# Tuning a nanobody against a bacterial mannose-6-phosphate isomerase domain

The nanobody covered a surface of strands and loops from both ends of its target, a bacterial mannose-6-phosphate isomerase type II C-terminal domain-containing protein.

Target sequence: MMNKIQKPWGHEEIWAQTSNYVGKILVINKGHQLSYQYHQKKEETILVLEGLLEVEFEKSGKREKKILKPGNTFHNPPLQKHRFTALENCRLVEVSTPHLDDVIRLEDNYGRTAE

Starting nanobody: EVQLVESGGGLVQAGDSLRLSCTASGRSISSYSMAWFRQAPGKEREFVSVIFLKPGVTDYADSVRGRFSISADSAKNTVYLQMNSLKPEDTAVYYCAVYKNYSDDDILNPNTYRHWGQGTQVTVSS

The two are predicted to dock like this:
């Protein structure tokens, strides 16, 4: 049975967790987004299963955007600034290293940044 | 530093309404996410409701959805919980809390909240 974690933008379902890796499903409601954020140690790759996902990321000191469709992937190595925004209701698969508490939020639409 | 003070609790009969208030001091709530939790005797604290003031998103525990409503008045630095159609099962100490940091953001988990009020007792008699 998958472990669900409720978020302001939807929810996560953890379907695999070992000392070496974590597998999640991210369900992101249309018009909602994750924080603009990075990880100090966590490395992750997402695969879009459903929907239309806008990925905002930093490349060479500049903020860029990319649109992902079902079947597309995006890799976030450690320190990669990124944000996911659901242009349509999205379902993503995420695989990552097991650093579940490793997030630094730079911008957040839901007030979750440090004061 | 933020301090939270709940008020509005009391003894009521089933079917009655109450409005709880949570007033913050020390800092503005305008950029924070605020939640209500409750704790019945012998039970763990459980999520009741949350408001994310930017962009005004709300959510509720299934047990209170349709009966409770959360709102905020940023000018008064106050978050409200309107509780309608109260049941004996709603009897608990009600706490307000401010959303905590970056790492574990499960809105249902009390450990994701950083600052807590002292609580206000709500007792619903049958």
């Amino acid at each position: 049975m998958m472990n669900k974690i409720q978020k302001p933008w939807g929810h996560e379902e953890i379907w695999a967790q070992t000392s070496n890796y974590v597998g999640k499903i991210l369900v992101i409601n249309k018009g909602h987004q994750l924080s603009y954020q990075y990880h100090q140690k966590k490395e992750e790759t997402i695969l879009v299963l459903e929907g239309l996902l806008e990925v905002e990321f930093e490349k060479s000191g500049k903020r860029e955007k990319k649109i992902l469709k079902p079947g597309n992937t995006f890799h976030n190595p450690p320190l990669q600034k990124h944000r996911f925004t659901a242009l349509e209701n999205c379902r993503l698969v995420e695989v990552s290293t097991p650093h579940l508490d490793d997030v630094i939020r730079l911008e957040d639409n839901y007030g979750r940044t440090a004061e | 530093e933020v301090q939270l003070v709940e008020s509005g609790g009391g003894l009521v009969q089933a079917g009655d309404s109450l409005r709880l208030s949570c007033t913050a001091s020390g800092r503005s709530i305008s950029s924070y996410s605020m939640a209500w939790f409750r704790q019945a005797p012998g039970k763990e604290r459980e999520f009741v409701s949350v408001i994310f003031l930017k962009p005004g998103v709300t959510d509720y525990a299934d047990s209170v959805r349709g009966r409770f409503s959360i709102s905020a008045d940023s000018a008064k630095n106050t978050v409200y919980l309107q509780m309608n159609s109260l049941k004996p099962e709603d009897t608990a100490v009600y706490y307000c809390a401010v959303y905590k940091n970056y790492s574990d953001d499960d809105i249902l988990n009390p450990n994701t909240y950083r600052h807590w009020g002292q609580g206000t007792q709500v007792t619903v008699s049958s």

Numbering is sequential along each chain and follows no antibody scheme. Initially, binder loops CDR1 and CDR2 met target Y110, while CDR3 reached target I5–K7, D101, R105 and R112. All structures and outcomes here are computed predictions, untested by experiment.

## Trial 1: Y102V and N111R

In CDR3, Y102 hydrogen-bonded through its backbone to target R105, while binder N111 had no steady contact. The pair was computed to be favorable and entered the parent sequence. V102 kept the bond, which needs no aromatic ring, and R111 stayed free. Binder S103 gained contacts with target D101 and V103, and binder I107 with target P8, suggesting a better-seated loop.

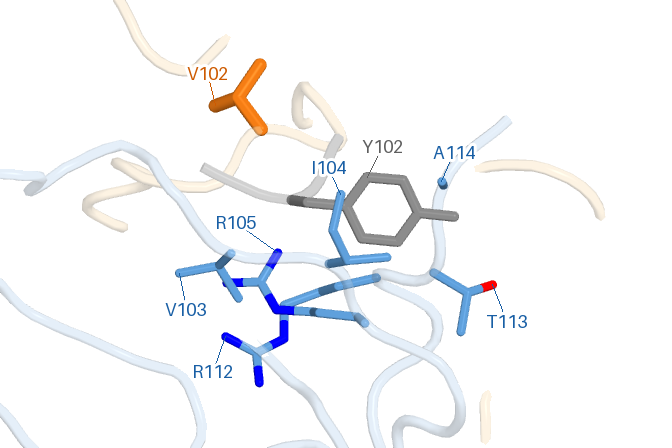
Y102V, with the old side chain gray, the new one orange, and target residues including R105 and R112 blue. Dashes in these pictures mark polar contacts in a single prediction; the text follows the consensus of the predictions, so the two can differ.

## Trial 2: F52Y and P55V

In CDR2, F52 rested against target P8 and Y110, and P55 grazed target N109. The variant ranked lower and was dropped. Y52 kept both partners, V55 met target N109 and Y110, and binder V57 reached target H32, so the contacts did not explain the decline.

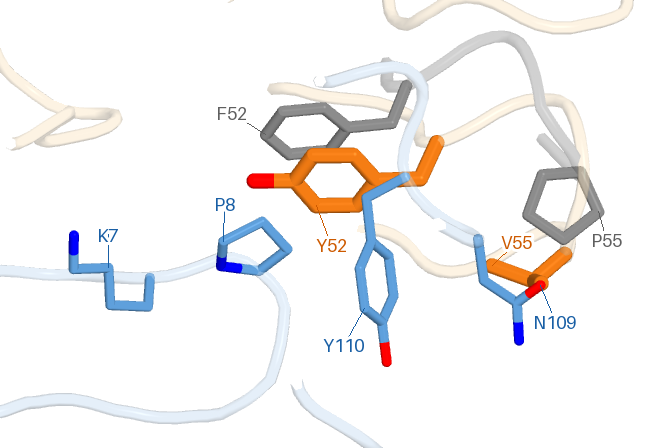
F52Y and P55V beside target P8, N109 and Y110.

## Trial 3: S33G and F52Y

CDR1 residue S33 brushed target Y110, which binder F52 also contacted. Predicted binding was far worse, with no reliable placement on the target. Glycine may have made CDR1 too flexible, although its effect was not isolated.

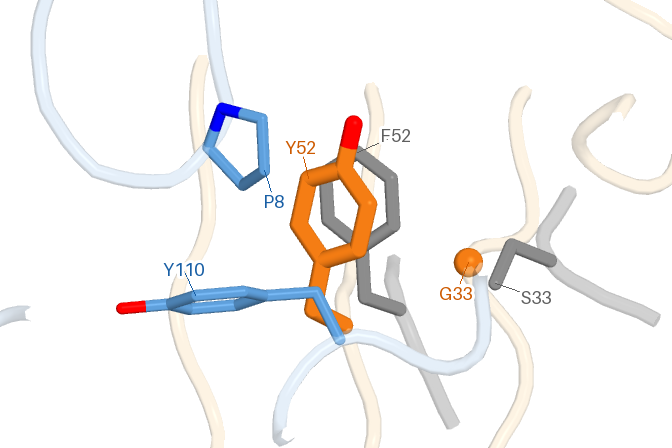
S33G and F52Y with target P8 and Y110.

## Trial 4: P55V, K100G and D104K

Binder P55 grazed target N109; in CDR3, K100 had no steady partner and D104 skimmed target K7. This combination ranked higher and became the parent sequence. V55 lay against target N109 and Y110, G100 brushed target R112, and K104 lay along target L100 and D101. Binder S103 gained a backbone bond to target R105, while packing against target V103 and P8 diminished. Lysine plausibly suited this patch, offering hydrocarbon to the leucine and positive charge to the aspartate, but the three changes shared the credit.

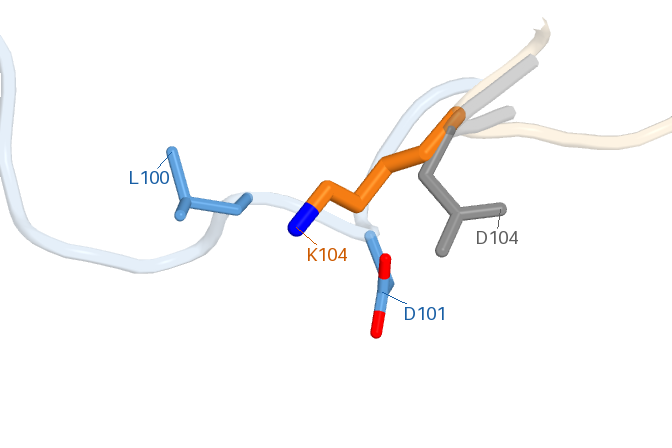
D104K beside target L100 and D101.

## Trial 5: D105L and I107A

In CDR3, D105 formed salt bridges with target K7, R105 and R112, while I107 leaned on target Q6 and K7. The changes were computed to be strongly unfavorable, leaving no dependable pose. Leucine cannot balance that positive cluster and alanine offers less packing surface, so either could have been responsible.

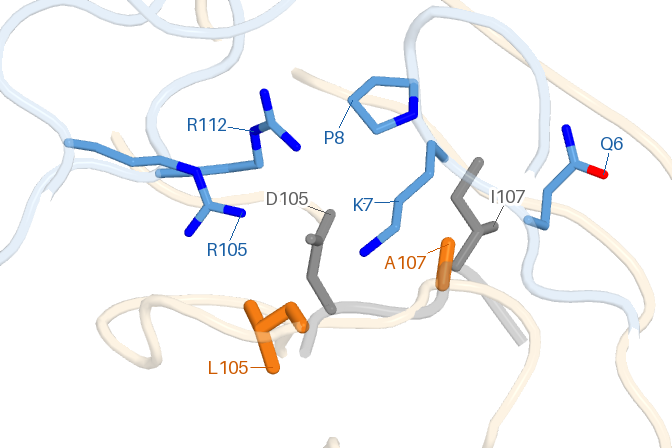
D105L and I107A with target Q6, K7, R105 and R112.

## Trial 6: S31Y, D105N and L108R

CDR1 residue S31 lightly touched target G111 and A114, binder D105 held its salt bridges, and CDR3 residue L108 contacted target Q6. The design ranked far lower and had no trustworthy placement. Asparagine keeps aspartate's size without its charge, so lost charge was a plausible cause, though D105 never changed alone.

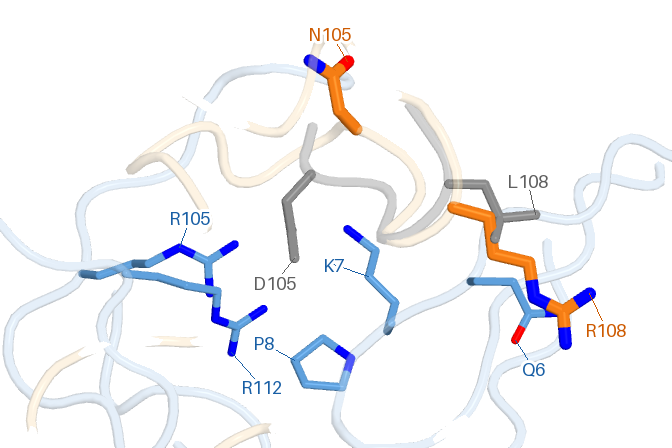
D105N and L108R with target Q6, K7, R105 and R112.

## Trial 7: Y32F, F52Y and N101Y

Y32 in CDR1 touched target A114, F52 covered target P8 and Y110, and N101 in CDR3 met target R112 and T113. The variant was predicted to bind far worse. F32 lost its contact, Y52 kept its partners, and Y101 added target A114 and a bond to the backbone of target V103. The bulky ring may have displaced CDR3, since binder S103 released target R105 and binder K104 left target L100.

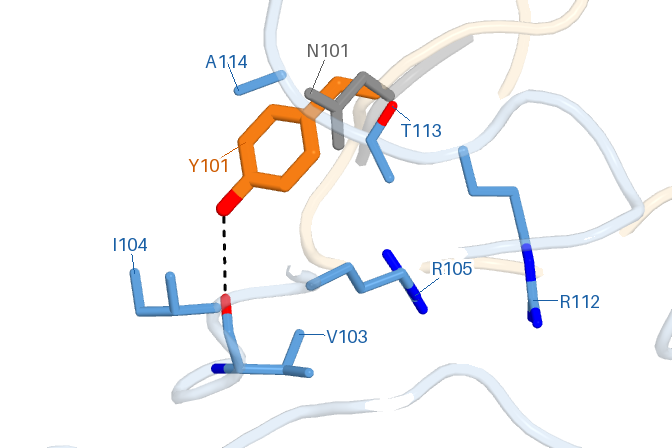
N101Y among target V103, R112, T113 and A114.

## Trial 8: S31V, K54R and N101D

Binder S31 skimmed target G111 and A114, K54 in CDR2 hydrogen-bonded to target N109, and N101 rested on target R112 and T113. Together the changes ranked far lower. No reliable complex emerged, leaving the cause unresolved.

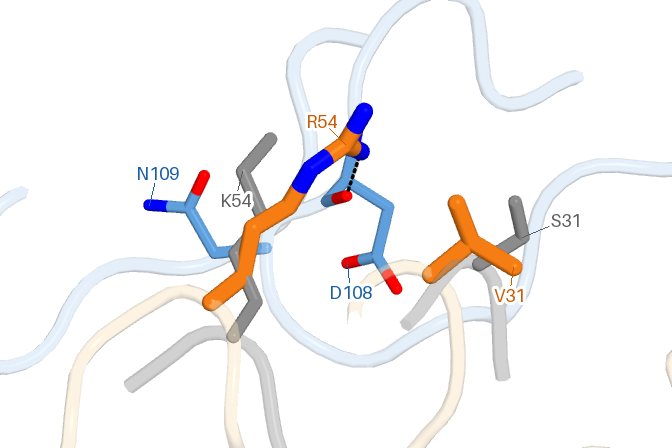
K54R and S31V with target D108 and N109.

## Trial 9: V102T and K104S

The backbone of binder V102 bonded to target R105, and K104 lay along target L100 and D101. The pair was computed to be highly unfavorable. Neither new residue held a steady contact, and binder S103 and D105 lost hydrogen bonds. Replacing these side chains with small polar ones probably unsettled CDR3.

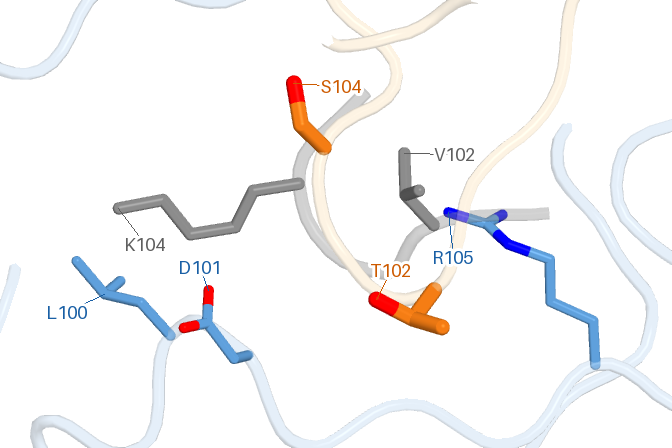
V102T and K104S with target L100, D101 and R105.

## Trial 10: F52Y and G56S

Binder F52 sat against target P8 and Y110, while G56 in CDR2 had no steady partner. Predicted binding improved, and both changes joined the parent sequence. Y52 kept the same partners and S56 gained none. Serine may have restrained the loop, but the contacts did not explain the gain, and F52Y had also appeared in lower-ranking designs.

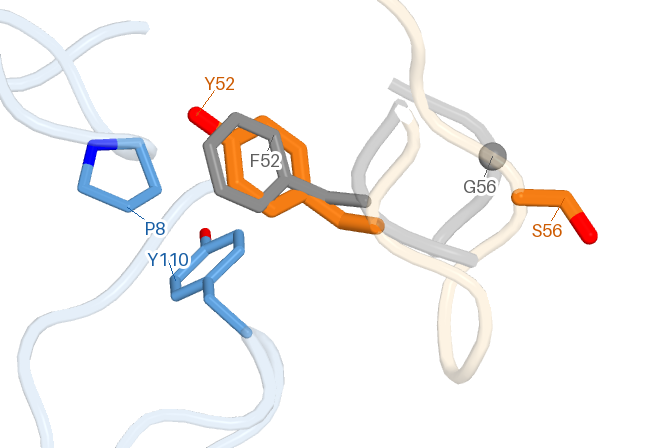
F52Y and G56S with target P8 and Y110.

## Trial 11: S33G, M34I and V57S

In CDR1, S33 bonded to the backbone of target Y110 and M34 had no steady contact; V57 in CDR2 touched target H32. The variant ranked lower. G33 bonded to target Y110 through its own backbone, I34 stayed free, and S57 only grazed target H32. CDR3 lost bonds to target K7 and R105 and packing against target L100, suggesting that the disturbance spread between loops.

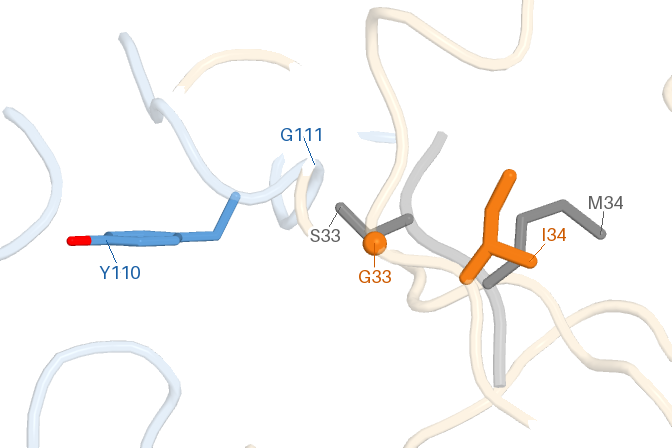
S33G and M34I with target Y110 and G111.

## Trial 12: S31N and S103D

Binder S31 brushed target G111 and A114, while S103 hydrogen-bonded to target D101 and R105. This design was predicted to bind much worse. N31 grazed target G111, and the new aspartate lost both bonds, scarcely reaching target D101. Repulsion between the two acids was a likely contributor.

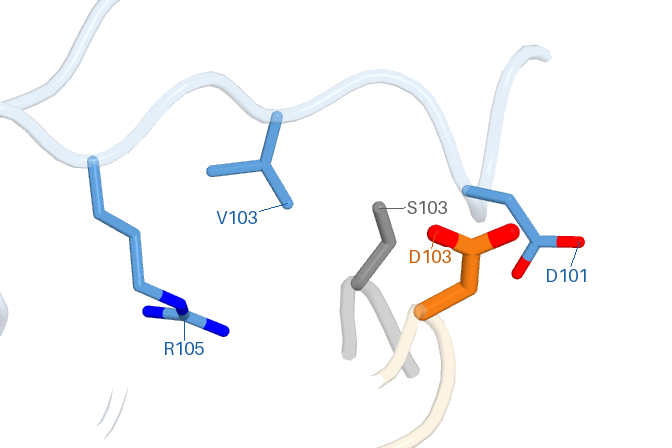
S103D beside target D101, V103 and R105.

## Trial 13: S33G and M34I

Binder S33, bonded to target Y110, and the contact-free M34 changed again, this time with V57 retained. The result ranked far below the parent sequence. G33 merely brushed target Y110 and G111, and CDR3 lost hydrogen bonds to target D101 and R105, again suggesting coupled loops. Why the decline was milder with V57S remained unclear.

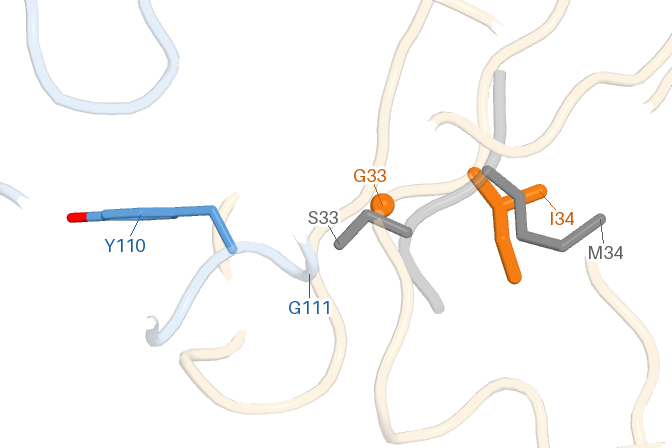
S33G and M34I near target Y110 and G111.

## Trial 14: Y52M, V55I and D106E

Binder Y52 and V55 together covered target P8, N109 and Y110. D106 in CDR3 touched target I5 and bonded to the backbone of target Q6. The changes were computed to be strongly unfavorable, with no credible pose. Losing the flat ring or crowding the interface with longer side chains could have explained it.

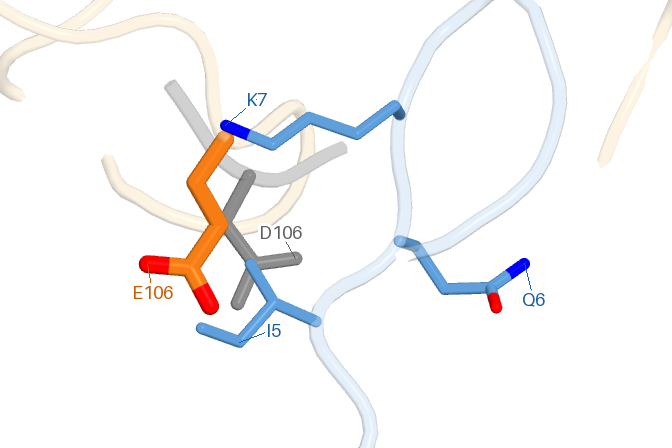
D106E beside target I5, Q6 and K7.

## Trial 15: K54Y and S103V

Binder K54 leaned on target N109, and S103 bonded to target D101 and R105. Predicted binding fell sharply, and no placement was reliable. Valine, like aspartate earlier, lacks serine's hydrogen-bond-donating hydroxyl, which may have mattered, although both came with other changes.

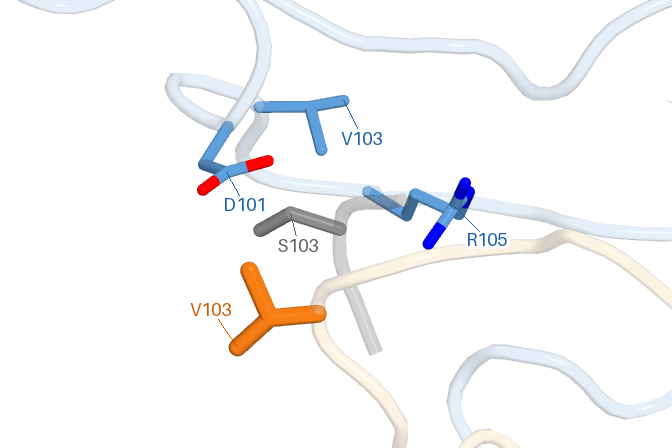
S103V with target D101, V103 and R105.

## What this target wants from a binder

The best design came from trial 10 and ranked far above the start, carrying F52Y, P55V, G56S, K100G, Y102V, D104K and N111R.

Final sequence: EVQLVESGGGLVQAGDSLRLSCTASGRSISSYSMAWFRQAPGKEREFVSVIYLKVSVTDYADSVRGRFSISADSAKNTVYLQMNSLKPEDTAVYYCAVYGNVSKDDILNPRTYRHWGQGTQVTVSS

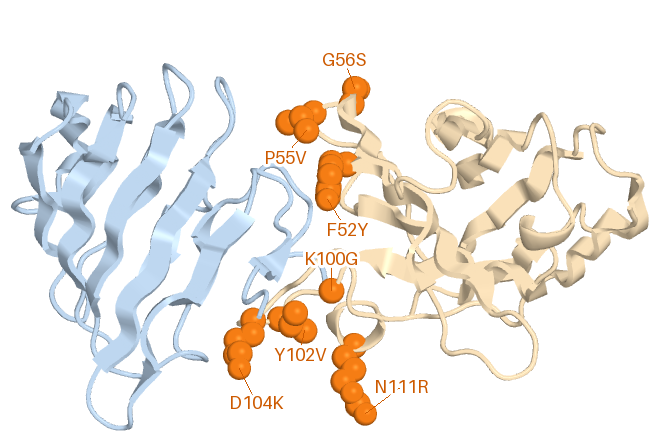
The final complex, with the target pale blue, the binder pale orange and changed side chains as orange spheres.

The predictions favored an interface centered on CDR3: acidic D105 amid target K7, R105 and R112, small hydroxyl-bearing S103 beside target D101, and long, positive K104 along target L100 and D101. Compact N101 and V102 preceded them, while D106 and hydrophobic I107 and L108 covered target I5–P8. Around target Y110, the favored binder offered an aromatic ring at 52, valine at 55 and serine at 33.

The predictions disfavored designs that neutralized binder D105, replaced S103, shortened K104, put a bulky ring at 101 or placed glycine at 33. Because every trial combined changes, these preferences for individual positions remain inferences.